The target is a bacterial protein containing a GyrI-like small molecule binding domain, and the sequence used may be just one domain of it.

Target sequence: MAEQKFDFKKEFKNIYLQKTQPVIVEVPPMTYLCVDGKGNPNTTQEYKDALAILYGLSYTIKMSKMDGTQPVGYFDYVVPPLEGLWWMENGEGFDGIHITDKTRFCWTSMIGLPSFVNEGILEQAKEKLHKKNPELDLSRAHMEIMEEGLCAQIMHLGSYDDEPGTILQMKEFLEKEGYITDINEKRRHHEIYFNDPRKTAPEKLKTIIRHPVRKV

Starting binder, a 121-residue nanobody: QVQLVESGGALVQPGGSLRLSCAASGFFSILDVFRWYRQAPGKEREWVAGIMLVFGDTSYEDSVKGRFTISRDDARNTVYLQMNSLKPEDTAVYYCAKAEGFGRGYSKEYWGQGTQVTVSS

Structure prediction before any mutation:
């Protein structure tokens, strides 16, 4: 009997739905492995290191079955897409339409964690990864449960710099449907990245943009 | 700066095997993604296979599944493409590419110069 892997995209279909038309979603509580940072994601080592930490730890947890070190409650799963929360520190580097200074980005990069993962399991994964990659500062990683609740989302096709047009489309939908955007210090601009890095060229990027909303 | 050098291309008979190598000038990062492409005369370059180093996850174009295997040797900073059961339609210049980053850091690919594979009927 073949064992099916837990797949976030199948288990949480509505929040990973790749539609180019805007939709309203109710986002359940989700547990994430997180790394916070600042700076231009295209150039800063801080962002590259954050992603290396996230994937390194996610891989260490997922692959623990291969050497018989899997924790109690382990089940095999598909590592879900990379996600990110983005904002501008004090609004700097934004001219009202476009990002004019990407060095002012603040971000939380994150990857979803399956329900069996707890702080102890994360710490064991940090110890194991540290032996293989001592250059990574694993103290930057933490677990967080996020309750995003009522949101709108839309799939953006293309470059990240073209997102304003897609966001405008979502805002028009929200106005029509009686919602408003509810971005604040606790509810941020959220991106989910669906590119298959093994084959996707940069011009074919697929990104879910999710914004918190409230009914008016 | 990343330099990629492909090698191992040759003339082989149908049904034969080749192993292509892609030597990278820098150390492998766990974020590194390598891809193999090929371009036959008069045709557009097409994706063949890719590997995401952090998981060892591989993906293959349908026409090469079961015949081609991508692998790596971290000590040599080299990615391989093992090609078995070669067919005349596999004749092409094969290119190795390295993609940078995930998420918003995804920006461009670095390319090798290519290595010629010829499968004569």
């Amino acid at each position: 009997m073949a064992e099916q892997k837990f797949d976030f995209k199948k288990e949480f279909k509505n929040i990973y739905l790749q539609k180019t038309q805007p939709v309203i979603v109710e986002v359940p509580p989700m547990t994430y492995l997180c790394v916070d940072g600042k700076g231009n994601p295209n150039t800063t080592q801080e962002y590259k290191d954050a992603l290396a930490i996230l994937y390194g730890l996610s891989y260490t947890i997922k692959m623990s079955k291969m050497d018989g070190t899997q924790p109690v409650g382990y089940f095999d799963y598909v590592v879900p897409p990379l996600e990110g929360l983005w904002w501008m520190e004090n609004g700097e580097g934004f001219d009202g339409i476009h990002i004019t200074d990407k060095t002012r980005f603040c971000w939380t990069s994150m990857i979803g964690l399956p329900s069996f993962v707890n702080e102890g399991i994360l710490e064991q994964a940090k110890e194991k990864l540290h032996k293989k990659n001592p250059e990574l500062d694993l103290s930057r990683a933490h677990m967080e449960i996020m309750e995003e609740g009522l949101c709108a989302q839309i799939m953006h096709l293309g470059s990240y710099d073209d997102e304003p047009g897609t966001i405008l489309q979502m805002k028009e939908f929200l106005e029509k449907e009686g919602y408003i955007t509810d971005i604040n210090e606790k509810r941020r601009h959220h991106e989910i990245y669906f590119n298959d890095p093994r084959k996707t060229a940069p011009e074919k990027l697929k990104t879910i943009i999710r914004h918190p909303v409230r009914k008016v | 700066q990343v330099q990629l050098v492909e090698s191992g291309g040759a003339l082989v008979q149908p049904g034969g095997s080749l192993r292509l190598s892609c030597a990278a000038s820098g150390f492998f990062s766990i974020l590194d993604v390598f891809r193999w492409y090929r371009q036959a005369p008069g045709k557009e370059r097409e994706w063949v296979a890719g590997i995401m180093l952090v998981f060892g996850d591989t993906s293959y174009e349908d026409s090469v599944k079961g015949r081609f295997t991508i692998s790596r040797d971290d000590a040599r900073n080299t990615v391989y493409l093992q090609m078995n059961s070669l067919k005349p339609e596999d004749t092409a210049v094969y290119y190795c590419a390295k993609a940078e980053g995930f998420g918003r850091g995804y920006s461009k690919e670095y390319w090798g110069q290519g290595t010629q594979v010829t499968v004569s009927s």

The site on the target included a helical face running from Tyr47 to Met63, the helical residues Tyr160 and Glu163, the strand residues Trp86, Glu191 and Tyr193, and a loop from Asn195 to Ala201. Numbering is sequential along each chain and follows no antibody scheme. All structures and outcomes were computed, and nothing was measured in a laboratory. Each mutant was built on, and compared with, the best design up to that point, called the working design.

## Mutant 1: L31R, F102D, Y106V

Given L31R, F102D and Y106V, the mutant was expected to fall far short of the working design in binding. Binder Leu31 had rested on target Lys48, Leu51, Ala52 and Tyr55, binder Phe102 on target Tyr55 and Pro197, and binder Tyr106 on target Pro202. The mutant could not be placed reliably. Charges on largely nonpolar surfaces were a plausible cause, but no substitution was isolated.

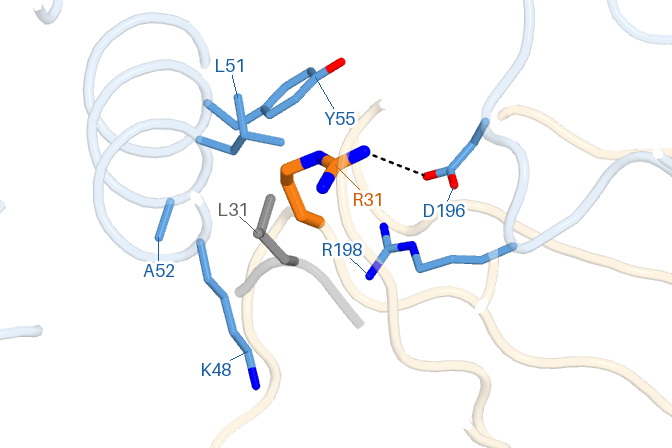
L31R, with the old side chain gray, the new one orange, and target Lys48, Leu51, Ala52 and Tyr55 blue. In every panel, a dashed line is a polar contact in that particular model; the discussion ignores those that don't recur across predictions.

## Mutant 2: L31D, R104W

With L31D and R104W, predicted affinity went sharply down. Binder Arg104 had lain against target Pro41, Trp86, Tyr160 and Tyr193 and formed salt bridges with Glu163 and Glu191. Tryptophan cannot pair with those acids, and aspartate is a poor match for the helical patch under binder position 31. Either could explain why no dependable complex emerged.

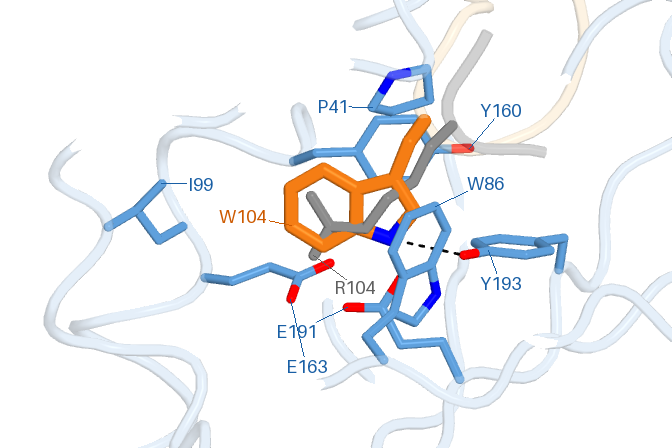
R104W among target Trp86, Tyr160, Glu163, Glu191 and Tyr193.

## Mutant 3: F55D, D57G, G105A

The F55D, D57G and G105A mutant gained predicted affinity and became the working design. Binder Ala105 settled against target Tyr47, which glycine had only grazed, and binder Arg104 also packed against that ring. Binder Asp55 kept the phenylalanine's contact with target Tyr59, while position 57 stayed at the fringe of target Arg198. The added methyl group may have improved the fit, though the gain belonged to the three together.

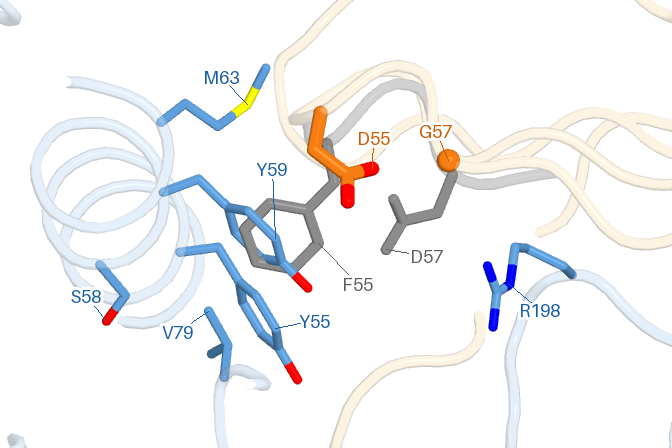
F55D and D57G with target Tyr55, Tyr59, Met63 and Arg198.

## Mutant 4: L31I

The outcome of L31I was a gain in predicted binding, and it was carried forward. In the working design, binder Leu31 had touched target Leu51, Ala52 and Tyr55. Isoleucine kept these and reached Lys48, while binder Arg35 added a hydrogen bond to the backbone of target Arg198. Branching closer to the backbone apparently suited this helical surface.

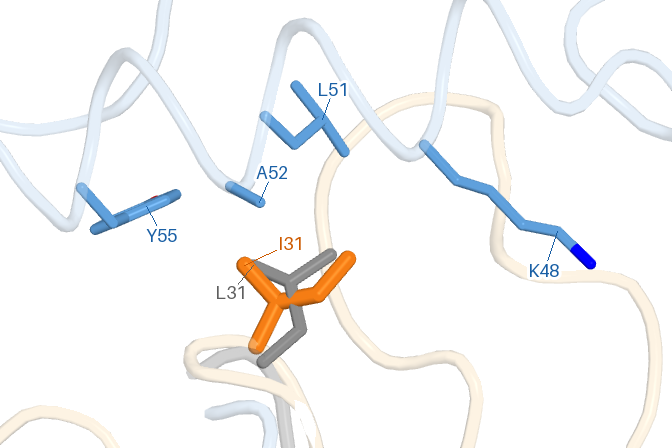
L31I against target Lys48, Leu51, Ala52 and Tyr55.

## Mutant 5: I30W, R35I, R104L

When I30W, R35I and R104L were introduced, modelled binding declined steeply. Binder Ile30 had contacted target Tyr55, Gly56 and Asn133, and binder Arg35 had hydrogen-bonded to the backbone of target Pro197, Arg198 and Thr200. Aliphatic side chains can supply neither those bonds nor the salt bridges of binder Arg104, and tryptophan may have crowded the helix. No trustworthy structure was available to separate these effects.

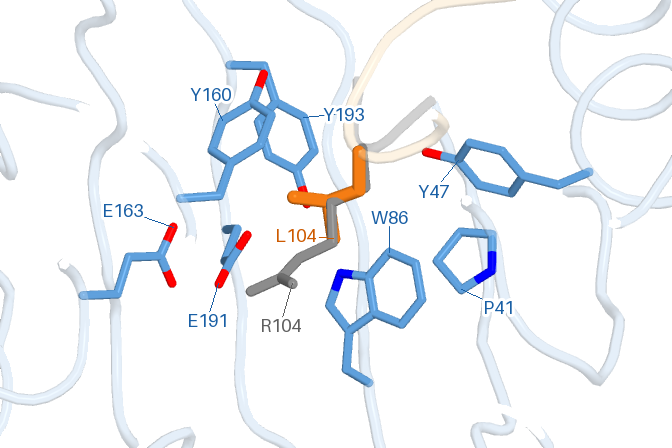
R104L among target Trp86, Tyr160, Glu163, Glu191 and Tyr193.

## Mutant 6: V33Q, T58Q, S59Y

V33Q, T58Q and S59Y put predicted binding far below that of the working design. Binder Gln33 scarcely reached target Pro197, where valine had packed. Binder Gln58 lost the backbone hydrogen bond to target Arg198, and binder Tyr59 only brushed that residue. All three replacements were larger, suggesting that this side of the target loop favored compact neighbors.

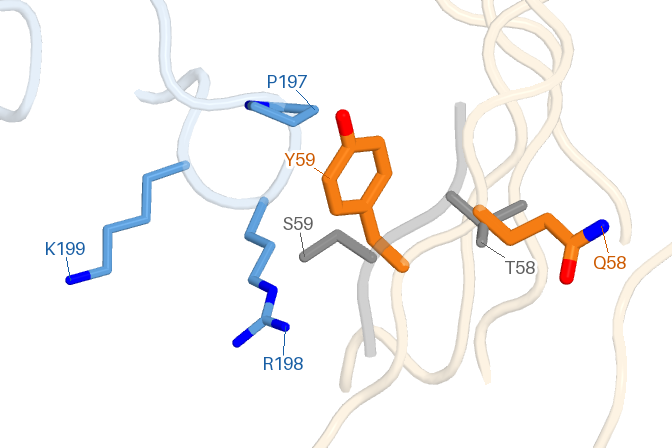
S59Y and T58Q beside target Pro197, Arg198 and Lys199.

## Mutant 7: D55N

Given D55N, the mutant was expected to bind less well than the working design. Binder Asn55 stayed on target Tyr59 and even added a hydrogen bond to it, but binder Ile30 lost target Gly56 and Asn133, and binder Ile31 lost target Lys48. The two side chains are similar in size, so the negative charge may have mattered, although no salt bridge showed why.

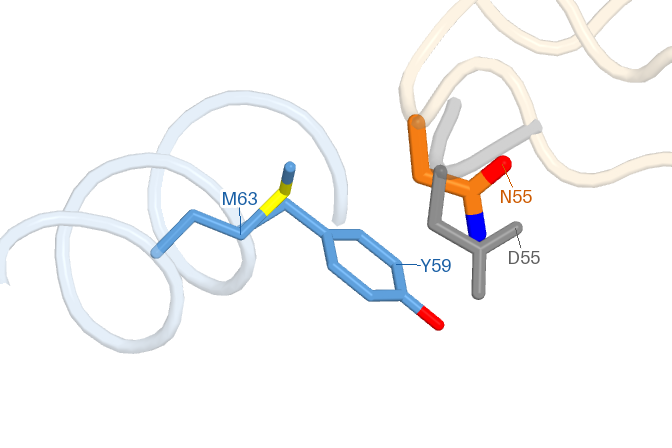
D55N near target Tyr59 and Met63.

## Mutant 8: I31L, Y106E

With I31L and Y106E, predicted affinity stayed about level, and neither was kept. Binder Leu31 gave up target Lys48. Binder Tyr106 had bonded to the backbone of target Thr200 and touched Pro202 and Leu205, whereas Glu106 used its own backbone to bond to target Asn42. Since leucine alone had ranked below isoleucine, Y106E may have offset a loss.

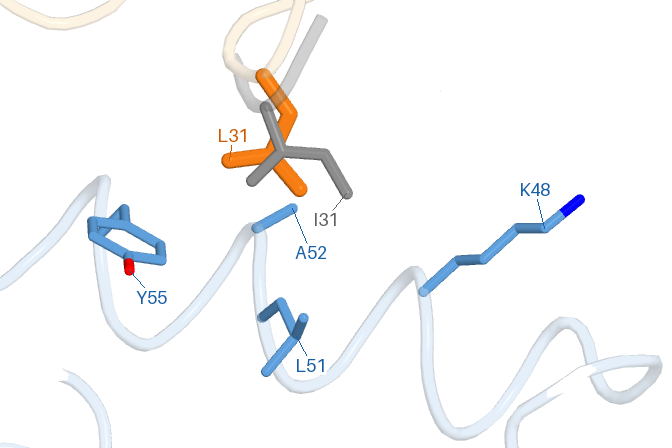
I31L against target Lys48, Leu51, Ala52 and Tyr55.

## Mutant 9: G50L

The G50L mutant lost predicted affinity. Binder Gly50 had only skimmed target Arg198, and leucine found no stable partner. The whole binder shifted, with its Val33 and Arg35 both losing their hold on target Pro197. The added bulk probably could not be accommodated in the original binding orientation.

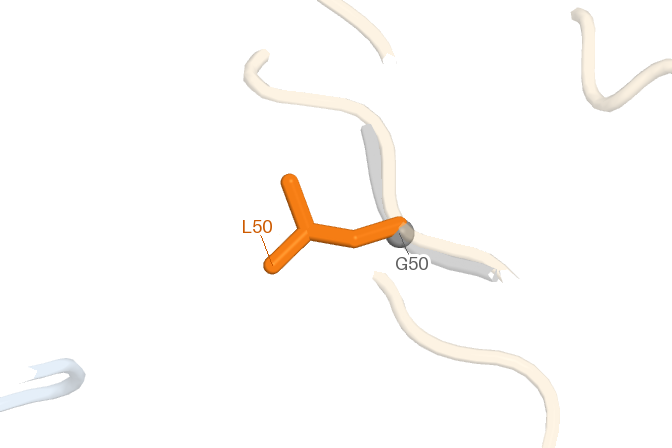
G50L, with the old binder laid onto the new pose and no target residue close enough to draw.

## Mutant 10: D55W, G103M

The outcome of D55W and G103M was a large loss of computed binding. Binder Asp55 had leaned on target Tyr59, and the backbone of binder Gly103 had hydrogen-bonded to target Tyr160. A long side chain may have obstructed that close approach, but the mutant's placement was too uncertain to tell, and the tryptophan could also have contributed.

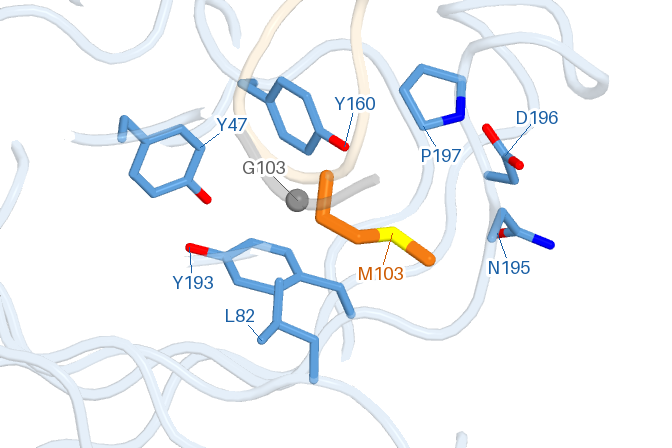
G103M among target Tyr47, Leu82, Tyr160 and Tyr193.

## Mutant 11: T58E

When T58E was introduced, predicted binding held steady, and the working design was unchanged. Binder Glu58 made the same hydrogen bond to target Arg198 as threonine had. That bond came from the binder's backbone, which probably explained the tolerance, and the new acid formed no salt bridge with the arginine.

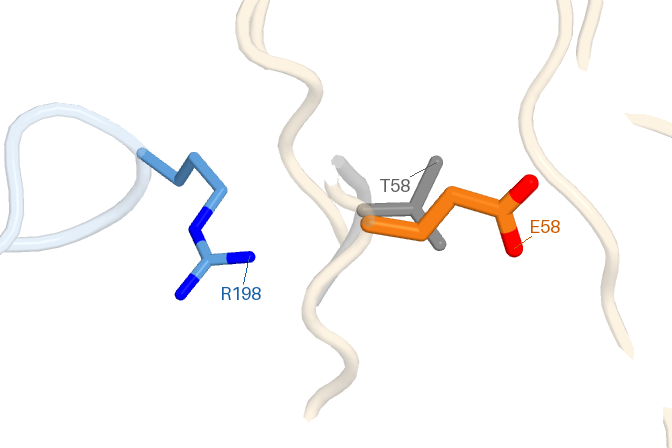
T58E beside target Arg198.

## Mutant 12: I31L, F102S, Y106E

I31L, F102S and Y106E left modelled binding about level with the working design and were not retained. Binder Leu31 and Glu106 behaved as in mutant 8. Binder Ser102 gave up the ring's packing on target Tyr55 and Pro197 and only grazed Tyr47 and Leu51. In this background, the aromatic side chain appeared dispensable.

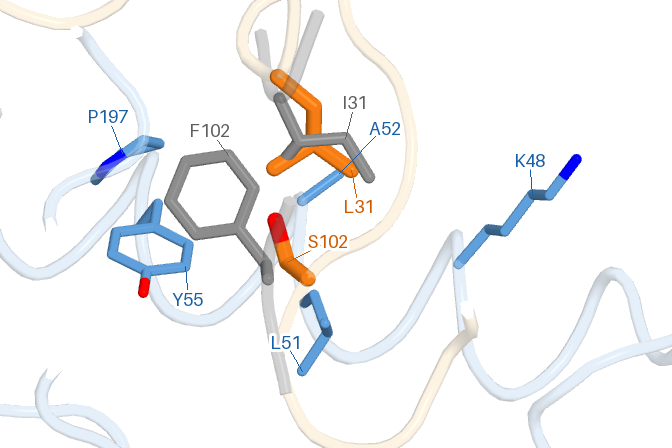
I31L and F102S with target Lys48, Leu51, Tyr55 and Pro197.

## Mutant 13: R35I

Given R35I alone, the mutant was expected to bind far more weakly than the working design. Binder Arg35 had bonded to the backbone of target Pro197, Arg198 and Thr200 and lain along Arg198 and Lys199. Isoleucine made no lasting contact. The loop evidently called for arginine's reach and hydrogen-bond donors, and this substitution could account for much of mutant 5's decline.

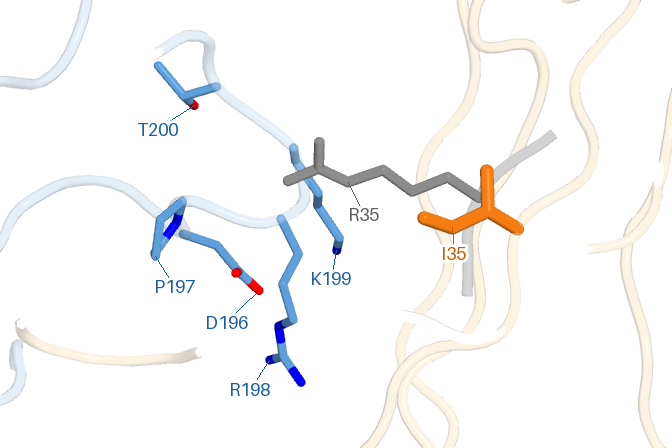
R35I beside the target loop from Asp196 to Thr200.

## Mutant 14: I51Q, E100Q, G103V

With I51Q, E100Q and G103V, predicted affinity went down. Binder Gln100 still touched target Lys48 but lacked glutamate's salt bridge. Binder Val103 traded the backbone bond to target Tyr160 for packing on Leu51, while binder position 51 remained marginal to target Arg198. The lost polar interactions were the likeliest causes, in unknown proportion.

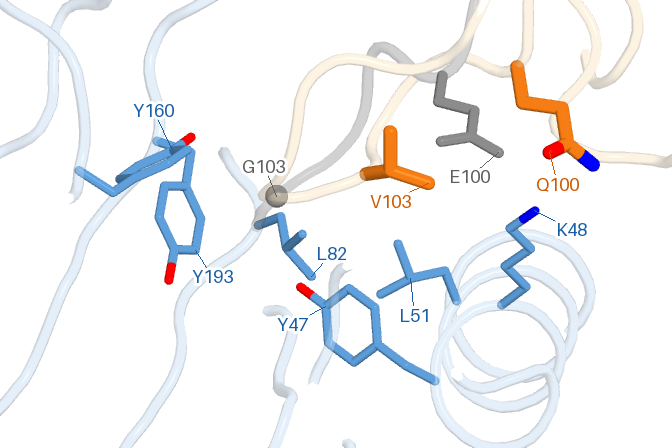
G103V and E100Q with target Lys48, Leu51 and Tyr160.

## Mutant 15: F102L

The F102L mutant lost affinity in the prediction. Binder Leu102 met target Tyr55 and Pro197 just as phenylalanine had, although binder Arg35 dropped its bond to the backbone of target Arg198. The contacts did not explain the result, since mutant 12 lost that same bond and carried serine here at no overall cost.

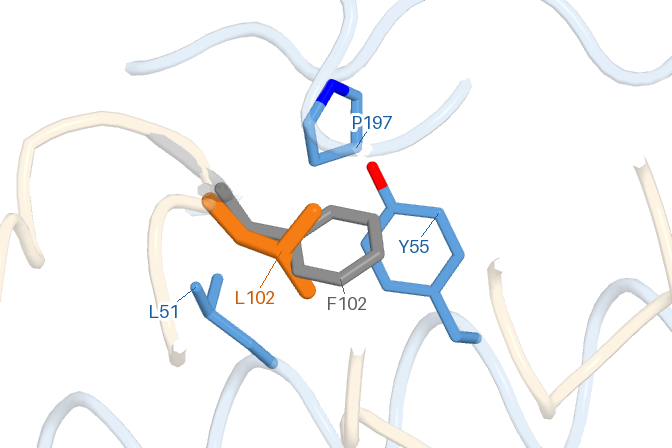
F102L near target Leu51, Tyr55 and Pro197.

## Mutant 16: G101I, Y106Q

The outcome of G101I and Y106Q was stronger predicted binding, and both entered the working design. Binder Ile101 exchanged glycine's backbone bond to target Asn195 for packing on Tyr55 and Pro197, and binder Phe102 moved to target Leu205. The backbone of binder Gln106 bonded to target Asn42, and binder Tyr37 gained a hydrogen bond to target Thr200. Isoleucine plausibly fitted well between helix and loop, but neither substitution was tested alone.

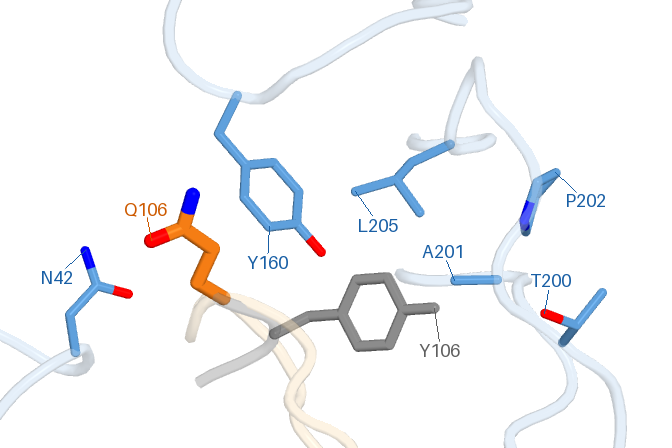
Y106Q with target Asn42, Thr200, Pro202 and Leu205.

## Mutant 17: V33N, T58P, G103E

When V33N, T58P and G103E were introduced, computed binding fell sharply. Binder Asn33 stayed on target Pro197 and added a hydrogen bond to its backbone, and binder Pro58 kept the bond to target Arg198. Binder Glu103 lost the bond to target Tyr160 and lay against nonpolar Leu82. That mismatch was a reasonable suspect, though not an isolated one.

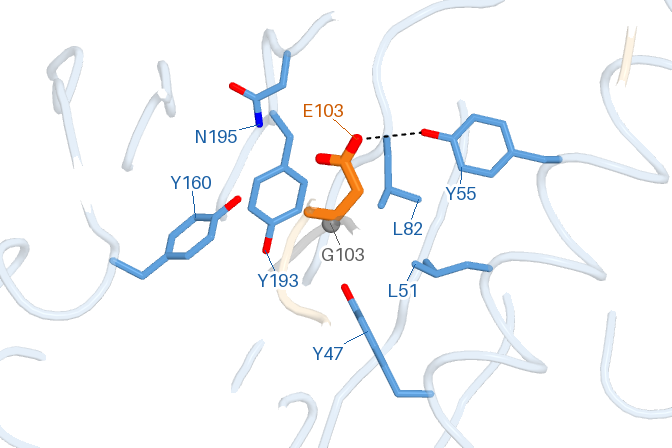
G103E among target Tyr47, Leu51, Leu82 and Tyr160.

## Mutant 18: M52L, F102A

M52L and F102A left predicted binding essentially flat and were not adopted. Binder Leu52 kept methionine's contact with target Arg198 but not with Pro197, and binder Ala102 gave up target Leu205. With binder Ile101 now covering target Tyr55 and Pro197, the lost contacts may have been of little consequence.

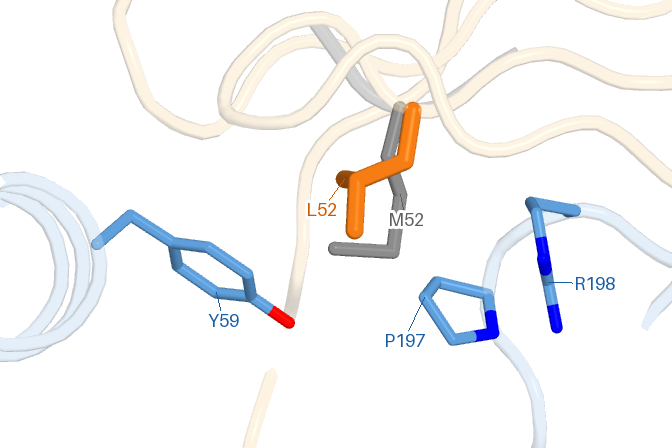
M52L near target Tyr59, Pro197 and Arg198.

## The final design and what the target favors

Mutant 16 was the best overall, with predicted binding far above that of the start. It carried L31I, F55D, D57G, G101I, G105A and Y106Q.

Final sequence: QVQLVESGGALVQPGGSLRLSCAASGFFSIIDVFRWYRQAPGKEREWVAGIMLVDGGTSYEDSVKGRFTISRDDARNTVYLQMNSLKPEDTAVYYCAKAEIFGRAQSKEYWGQGTQVTVSS

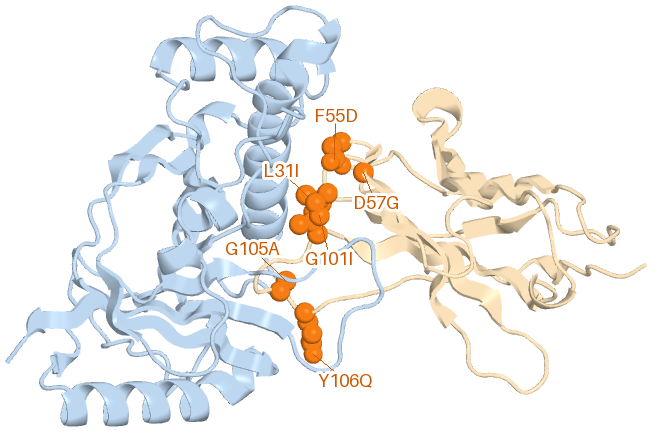
The final complex, with the target pale blue, the binder pale orange and side chains that differ from the start as orange spheres.

The predictions favored arginine at binder position 35, hydrogen-bonding to the backbone of the target loop around Pro197, supported by binder Val33, Tyr37, Trp47 and Met52. They also favored binder Arg104, set among target aromatic rings and paired with target Glu163 and Glu191, and binder Gly103, bonded to target Tyr160. Every mutant that replaced either fared worse, though always alongside other substitutions.

Along the target helix, the preferred binder had isoleucines at 30, 31 and 101, alanine at 105, glutamate at 100 facing target Lys48, and aspartate over asparagine at 55. Binder positions 58 and 106, which bonded through their backbones, allowed more variety. Position 102 accepted small residues in combination, although leucine alone lowered predicted binding.

The predictions argued against replacing either arginine with a hydrophobic residue and against bulk at binder positions 50 or 103. On the weaker evidence of combined substitutions, they also disfavored charge at binder position 31 and enlarging positions 33, 58 and 59 together.